# A nanobody against a red algal glutaredoxin

Our target is a glutaredoxin from the Rhodymeniophycidae: MALSFVSTLGRLPLSPLGLGRSSARCAVRPRWFASSASIVDNAITENNVMVFSASYCPYCRQVKSLFNELDVDHTVWELDERADGDDIKGVLLEKTGQRTVPNVFIGGKHVGGCDDTMALYDGGKLLGMVNA

Our starting binder is this nanobody: QVQLVESGGGVVQAGGSLRLSCAASGSIKKILSMAWYRQAPGNVRRLVAAIINFLGSINYEDSVRGRFTISRDNAENTVSLQMNSLKPEDTAIYYCNVEALLREVFKVENSWGQGTQVTVSS

Modelled complex:
Amino acid sequence: MALSFVSTLGRLPLSPLGLGRSSARCAVRPRWFASSASIVDNAITENNVMVFSASYCPYCRQVKSLFNELDVDHTVWELDERADGDDIKGVLLEKTGQRTVPNVFIGGKHVGGCDDTMALYDGGKLLGMVNA
Amino acid sequence: QVQLVESGGGVVQAGGSLRLSCAASGSIKKILSMAWYRQAPGNVRRLVAAIINFLGSINYEDSVRGRFTISRDNAENTVSLQMNSLKPEDTAIYYCNVEALLREVFKVENSWGQGTQVTVSS
């Protein structure tokens, strides 16, 4: 699958602006939101276990530790270490209603946060979801 | 398969001490949690103490806090329960419980010991 990255838009009226290297940040509404939405959608679909995380968050560490202990491959984006981290949080809030990290997806489906992930584990359903 | 061997039970007078031990063996890739439960006559099996490795936490039932200590022995696959200041209400069958990721299959097995009797006389 090629990453379906969306075009960048400029001010209005009009054509997306494909340039803008090194120095300037492009506009925010609504087209660059669509670009961030594609980035998030691709991350969720391309990674069977996708964890949106913050590097300083103890609940995020608990979720990552669980997957590591279970020997489950998982992809982690540390949103506090990304330039587009706030944009990604905004997309996740729009998609799921969840403002917080960890924000976990398995098989393209939203699991939720730390408590939701631990509940699936405690109920014996987590590995089945990973392998579905 | 995970096999559990429990030891250390017996009869002790109130105020005394016992140390329970549980050794896990078999096709274990990783121990995820180790716990002790107990069941008094006519009651359900209840958690006494647990070590949950991926949370880095140790939990105790309120009635045993400060008197019982759960620990991992020198062997990583062995859990012990040091029981001090024993009371008659601690009389029960004690069961070891282990959650382990199995070596040859992608599965978590929840295993129970056969139980060891602890009797605390007045």
């Amino acid at each position: 699958m090629a990453l379906s990255f969306v075009s960048t838009l400029g001010r209005l009226p009009l054509s997306p602006l494909g340039l803008g290297r090194s120095s300037a940040r492009c506009a925010v509404r609504p087209r660059w939101f669509a670009s961030s939405a594609s980035i998030v959608d691709n991350a969720i679909t391309e990674n069977n276990v996708m964890v949106f995380s913050a590097s300083y968050c103890p609940y995020c560490r608990q979720v990552k530790s669980l997957f590591n202990e279970l020997d489950v491959d998982h992809t982690v984006w540390e949103l506090d270490e990304r330039a587009d981290g706030d944009d990604i949080k905004g997309v996740l809030l729009e998609k799921t209603g969840q403002r917080t990290v960890p924000n976990v997806f398995i098989g393209g489906k939203h699991v939720g946060g730390c408590d939701d992930t631990m509940a699936l584990y405690d109920g014996g359903k987590l590995l089945g979801m990973v392998n579905a | 398969q995970v096999q559990l061997v429990e030891s250390g039970g017996g009869v002790v007078q109130a105020g005394g001490s016992l140390r329970l031990s549980c050794a896990a063996s078999g096709s274990i890739k990783k121990i995820l949690s180790m716990a002790w439960y107990r069941q008094a006559p006519g009651n359900v099996r209840r958690l006494v103490a647990a070590i949950i490795n991926f949370l880095g936490s140790i939990n105790y039932e309120d009635s045993v806090r400060g008197r019982f200590t759960i620990s991992r022995d020198n062997a990583e696959n062995t859990v012990s329960l040091q029981m001090n200041s024993l009371k008659p209400e601690d009389t029960a069958i004690y069961y070891c419980n282990v959650e382990a990721l199995l070596r040859e299959v992608f599965k978590v097995e929840n295993s129970w010991g056969q139980g060891t009797q602890v009797t605390v006389s007045s």

The site is mostly helical. On the target, it runs from Q62 to L70, through the loop residues D71 and V72, and across to M118, Y121, D122, L127, V130 and N131. We number each chain sequentially, without an antibody scheme.

Every structure and outcome here is computed, and none is measured in a lab. We begin with no reliable pose for the nanobody, and each design builds on the best so far, which we call the working design.

## CDR2 and its neighbouring loops

The L55W variant, changed in CDR2, is predicted to bind less avidly than the starting nanobody. Neither docks convincingly, so we have no contacts to explain why.

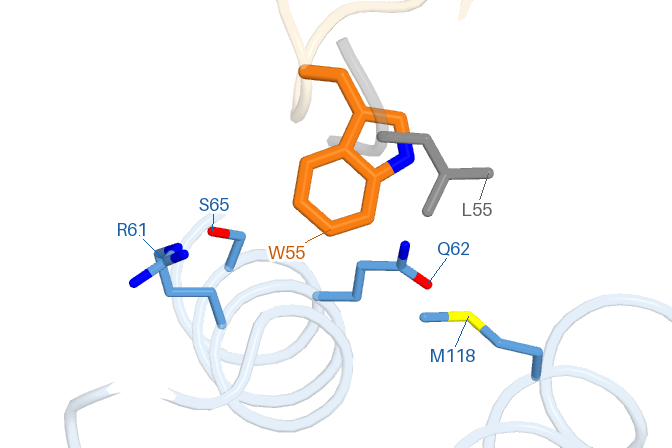
L55W near target R61, Q62, S65 and M118, with the old side chain gray, the new one orange and the target blue. Dashes in these pictures mark polar contacts in a single prediction; some don't hold up in repeat predictions, and the text doesn't count them.

Next come L32F in CDR1, F54Y and L55I in CDR2, and F106I in CDR3. As far as predicted binding goes, the set is detrimental. The pose stays uncertain, and we cannot single out a cause.

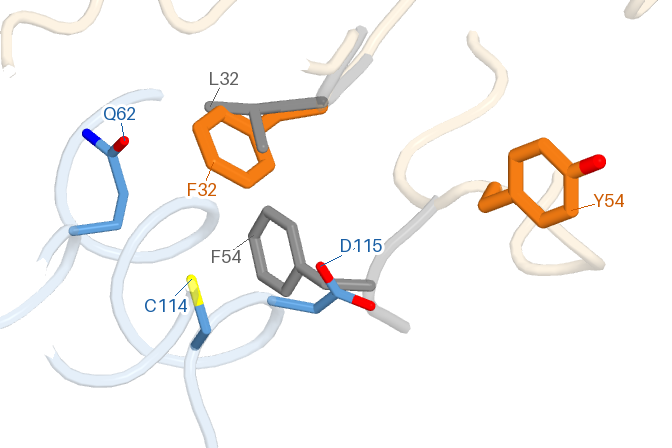
F54Y and L32F with target Q62, C114 and D115, the old binder overlaid on the new pose.

Our model suggests that K30P in CDR1, with L101F, F106K and K107L in CDR3, hinders recognition. Charges move and proline constrains a loop, but no dependable interface emerges to interpret.

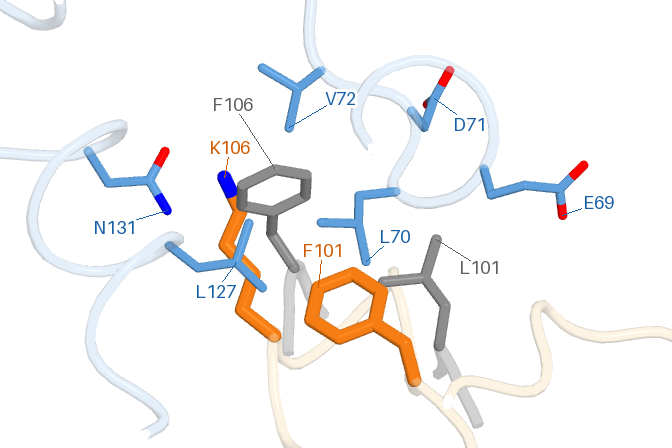
F106K and L101F beside target E69 to V72, L127 and N131.

As a result of F54V, predicted affinity decreases. An aromatic ring gives way to a small branched side chain, and the binder's placement remains unresolved.

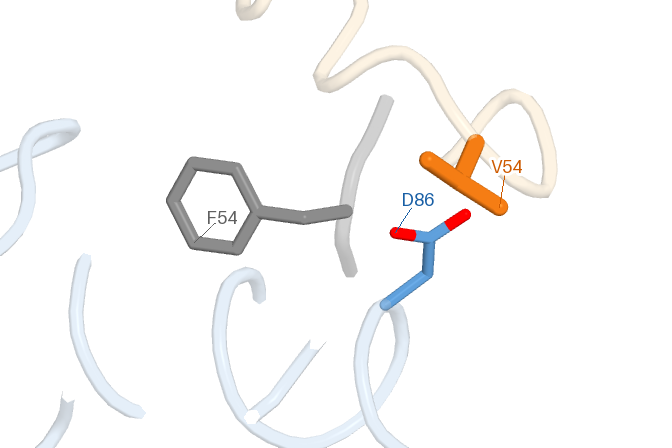
F54V and target D86, the old binder overlaid on the new pose.

## CDR3 and the target's C-terminal end

Due to F106L, the modelled interaction is undermined. Leucine keeps the position hydrophobic with less surface, and again we have no trustworthy contacts.

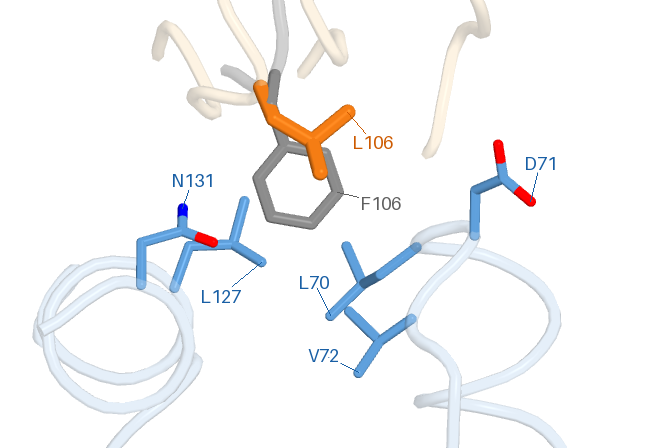
F106L beside target L70, D71, V72, L127 and N131.

The F106W variant is predicted to bind more avidly than the starting nanobody, and we now have a credible pose. W106 lies against target V72, L127 and N131 and hydrogen-bonds to the backbone of L70. Tryptophan offers a broader ring system than phenylalanine, plus an NH donor, and that pairing plausibly settles the loop. This becomes our working design.

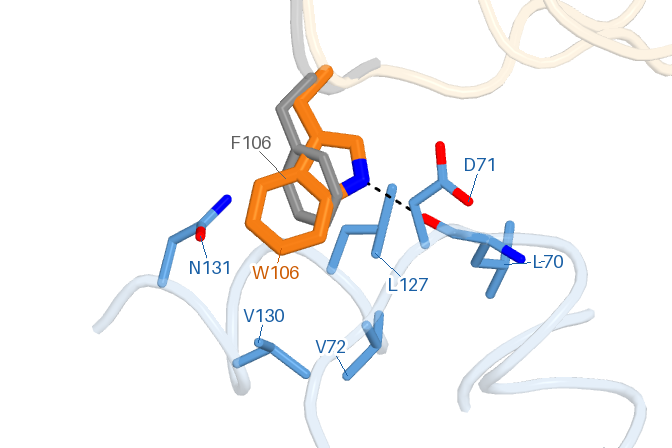
F106W among target L70, D71, V72, L127, V130 and N131.

## The face around target E69 and L70

For predicted binding, N53H in CDR2 is detrimental. N53 only grazes target E69, yet with histidine the pose becomes uncertain. So light a contact hardly explains the loss; perhaps the ring disturbs the loop's shape.

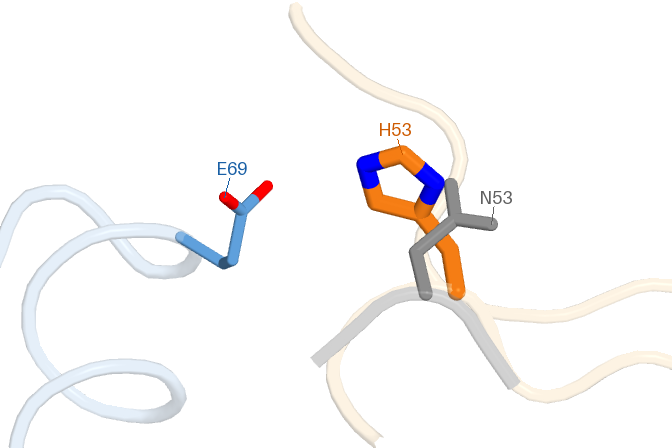
N53H next to target E69.

Our model suggests that L32K, L55F, L101Y and W106L together severely hinder recognition. In the working design, L32 rests on target E69, L70 and Y121, L55 on Q62, and L101 on L70. The variant has no reliable pose. It puts a charge into a largely hydrophobic contact and removes the tryptophan, either of which could hurt.

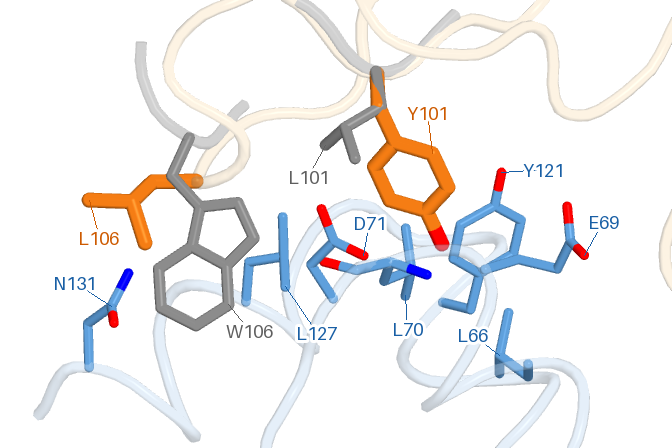
W106L and L101Y overlaid on the earlier pose, with target L66, E69, L70, D71, Y121, L127 and N131.

As a result of K29R in CDR1, along with N53Y, L55M and K107S, predicted affinity falls sharply. K29 forms a salt bridge with target D71, while K107 just brushes L127. The variant no longer docks convincingly. Arginine keeps the positive charge, so the trouble may lie with the other changes.

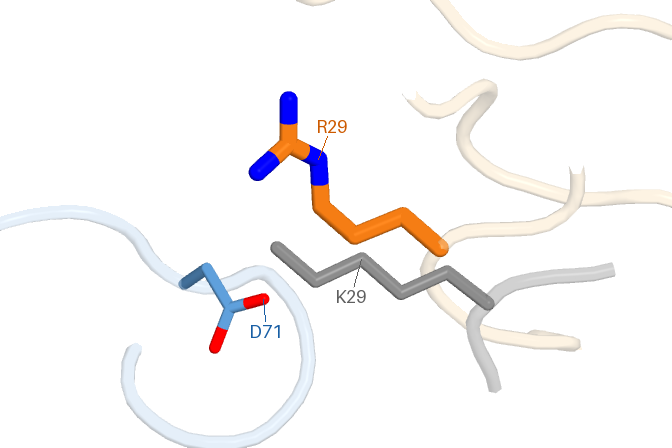
K29R beside target D71.

Due to K29G, F54M, L101Y and W106Y, the modelled interaction is badly undermined. The working design's F54 spreads across target S65, L66, E69, M118 and Y121, and its backbone hydrogen-bonds to S65. We give up that ring, the charge at 29 and the tryptophan at once, and the pose is lost.

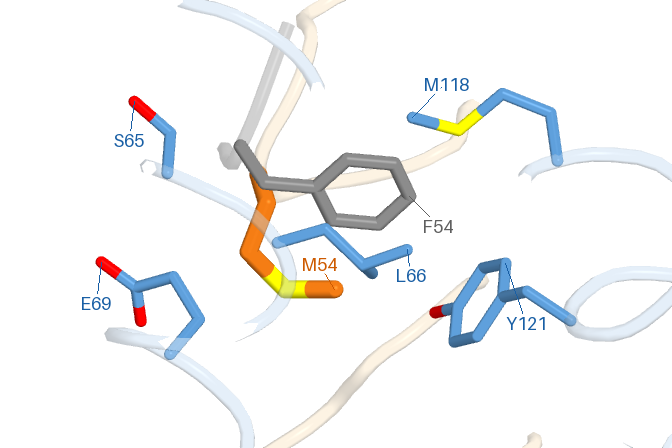
F54M among target S65, L66, E69, M118 and Y121.

The variant with K29P, F54Y, L55M and L101I is expected to bind far less avidly than the working design. Its placement is uncertain. Proline cannot pair with target D71, and tyrosine brings a hydroxyl into the packing at 54, but we cannot separate these effects.

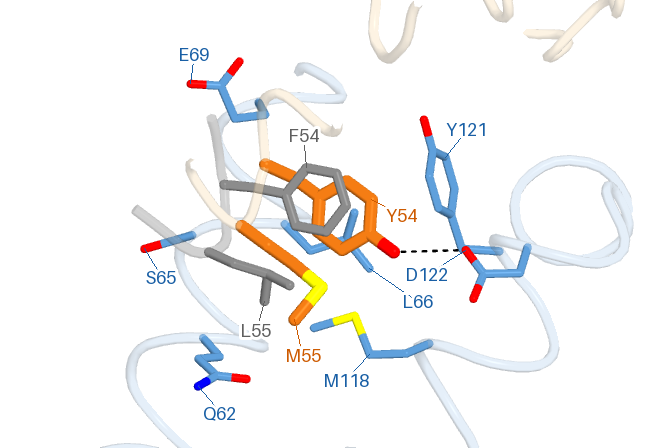
F54Y and L55M with target Q62, S65, L66, E69, M118, Y121 and D122.

## The target's D71 loop and flanking helices

As far as predicted binding goes, K29Q alone is strongly detrimental. Glutamine is long and polar but neutral, so it cannot make lysine's salt bridge to target D71, and the pose becomes unreliable. We infer that the positive charge matters, which may also help explain the glycine and proline results.

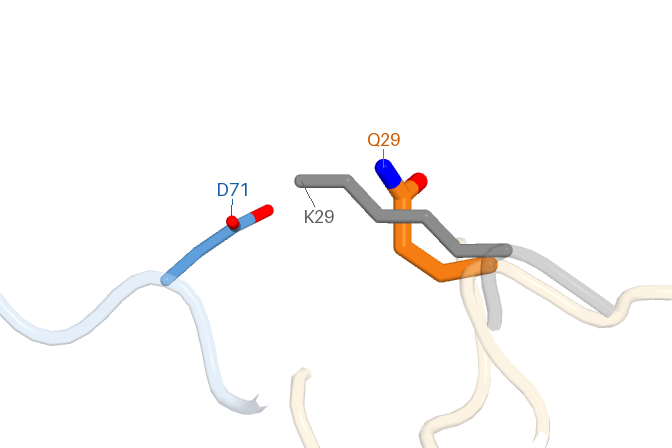
K29Q overlaid on the earlier pose, beside target D71.

Our model suggests that K30L, L101R, W106Y and V108I greatly hinder recognition. K30 forms a salt bridge with target E69, and V108, in CDR3, lightly touches L70, Y121 and L127. The variant finds no dependable pose. Losing that charge pair, placing arginine by L70 and replacing the tryptophan are all possible causes.

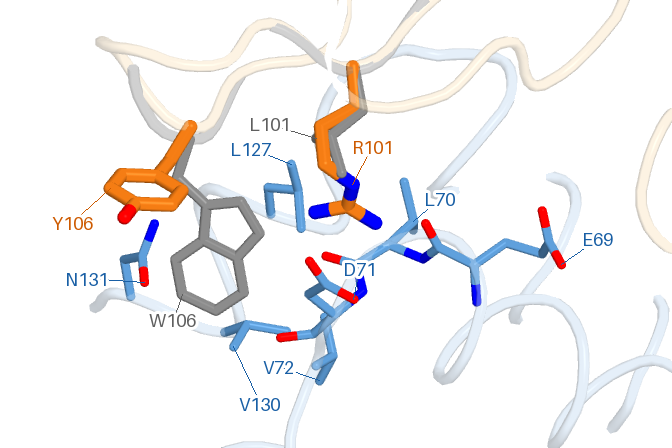
W106Y and L101R overlaid on the earlier pose, with target E69 to V72, L127, V130 and N131.

With K29Q, L32I, F54W and L55Y, predicted affinity drops steeply. The bigger CDR2 side chains might crowd the target helix around Q62 and S65. But K29Q already costs us the pose by itself, so we learn little about its companions.

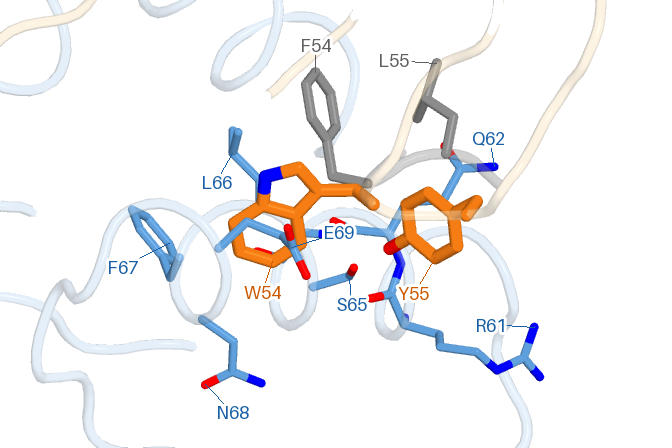
F54W and L55Y overlaid on the earlier pose, along target R61 to E69.

Due to F54T, L55I, L101R and W106I, the modelled interaction is severely undermined. Both broad aromatic contacts go, and a charge replaces the leucine against target L70. The lost pose is consistent with a need for hydrophobic packing, though no change is isolated.

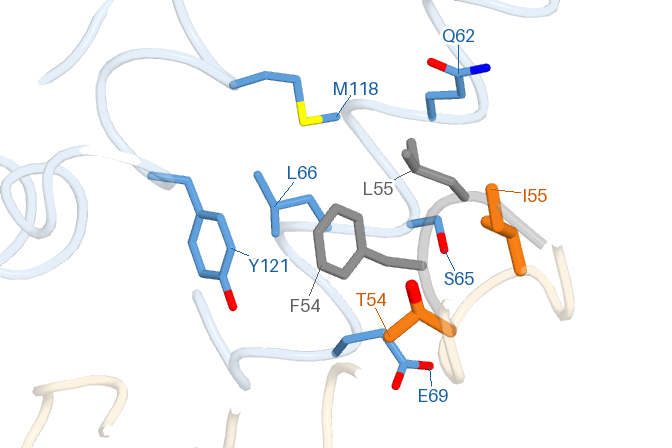
F54T and L55I overlaid on the earlier pose, with target Q62, S65, L66, E69, M118 and Y121.

## The patch around target Y121

The variant with K29R and L32M in CDR1, and E99K and K107E in CDR3, is expected to bind far more avidly than the working design. R29 keeps the salt bridge to target D71, M32 covers the same residues as leucine did, and E107 still only skims L127. At 99, glutamate's hydrogen bond to target Y121 goes, while lysine keeps the packing there and adds a salt bridge to D122. Reversing the charge beside that aspartate is an attractive explanation, but the four changes share the credit.

Unchanged residues adjust too. K30 trades its salt bridge with target E69 for one with D71 and hydrogen-bonds to E69's backbone, while F54 loses its hydrogen bond to S65. We carry all four changes into the working design.

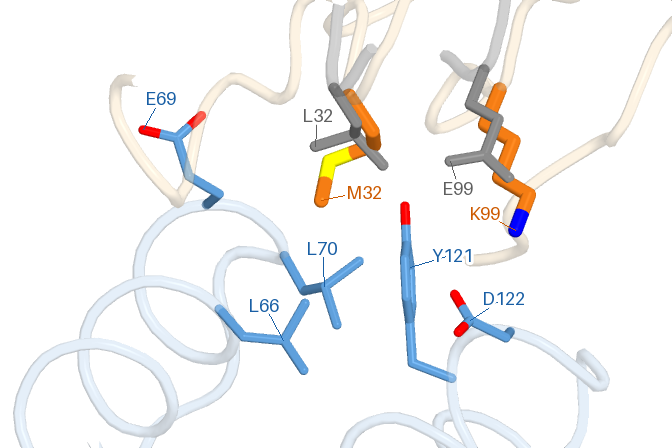
L32M and E99K with target L66, E69, L70, Y121 and D122.

For predicted binding, R29L, F54L, L55G and L101V are highly detrimental. The charge at 29 disappears, and the side chains facing target Q62, L66 and L70 shrink. No reliable pose remains, as we might expect from the earlier loss of that charge alone.

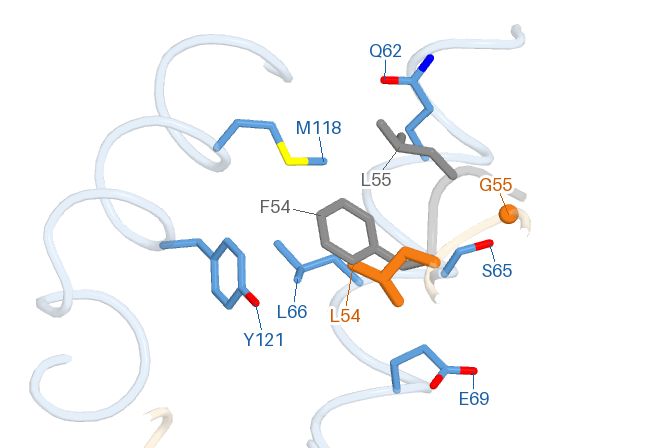
F54L and L55G overlaid on the earlier pose, with target Q62, S65, L66, E69, M118 and Y121.

Our model suggests that K30R, M32L, W106F and V108I hinder recognition, although the pose survives. R30 keeps lysine's contacts, and I108 extends valine's packing on target Y121 to L70 and L127. However, L32 loses methionine's contact with Y121. F106 still lies against V72, L127 and N131, but cannot donate the hydrogen bond to L70. That fits the earlier advantage of tryptophan, without isolating it here.

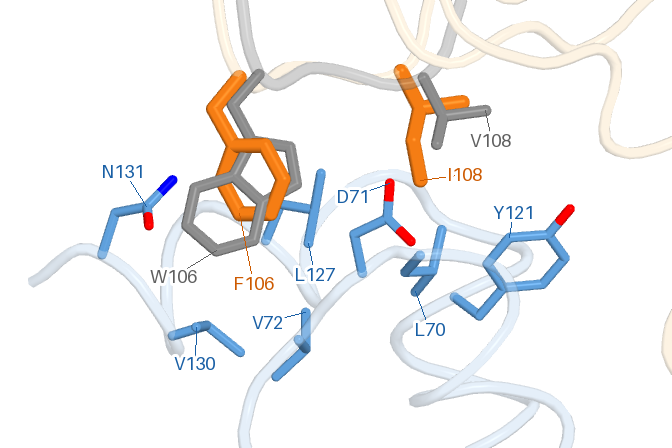
W106F and V108I among target L70, D71, V72, Y121, L127, V130 and N131.

## What this target wants

Our best design carries K29R, L32M, E99K, F106W and K107E. It is predicted to bind far better than the start, with moderate confidence in the interface: QVQLVESGGGVVQAGGSLRLSCAASGSIRKIMSMAWYRQAPGNVRRLVAAIINFLGSINYEDSVRGRFTISRDNAENTVSLQMNSLKPEDTAIYYCNVKALLREVWEVENSWGQGTQVTVSS

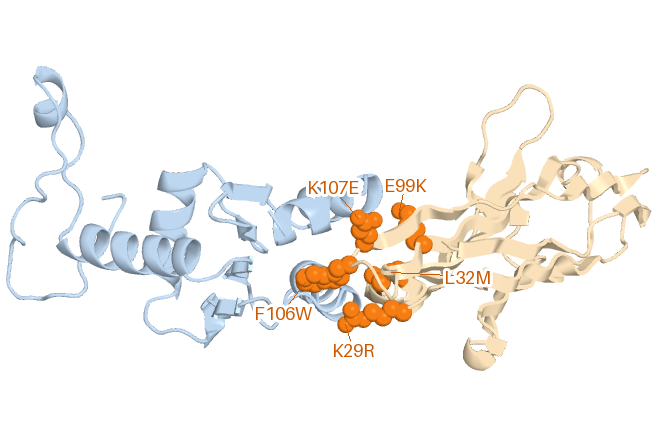
The final complex, with the target pale blue, the binder pale orange and the changed side chains as orange spheres.

The predictions favor a hydrophobic centre with positive charges at its edges. On the binder, F54 covers the target patch around L66, M118 and Y121, while M32 and L101 meet L70, V108 meets Y121, and L55 rests on Q62. Tryptophan is preferred at 106, where it combines broad packing with a hydrogen bond to the target backbone. Lysine or arginine at 29 and 30 pairs with target D71, and lysine at 99 pairs with D122.

The predictions argue against neutralizing position 29, shrinking the aromatic at 106 or putting histidine at 53. They also discourage small side chains at 54 and charges at 32 or 101, though that evidence comes from uncertain poses and mostly from combined changes.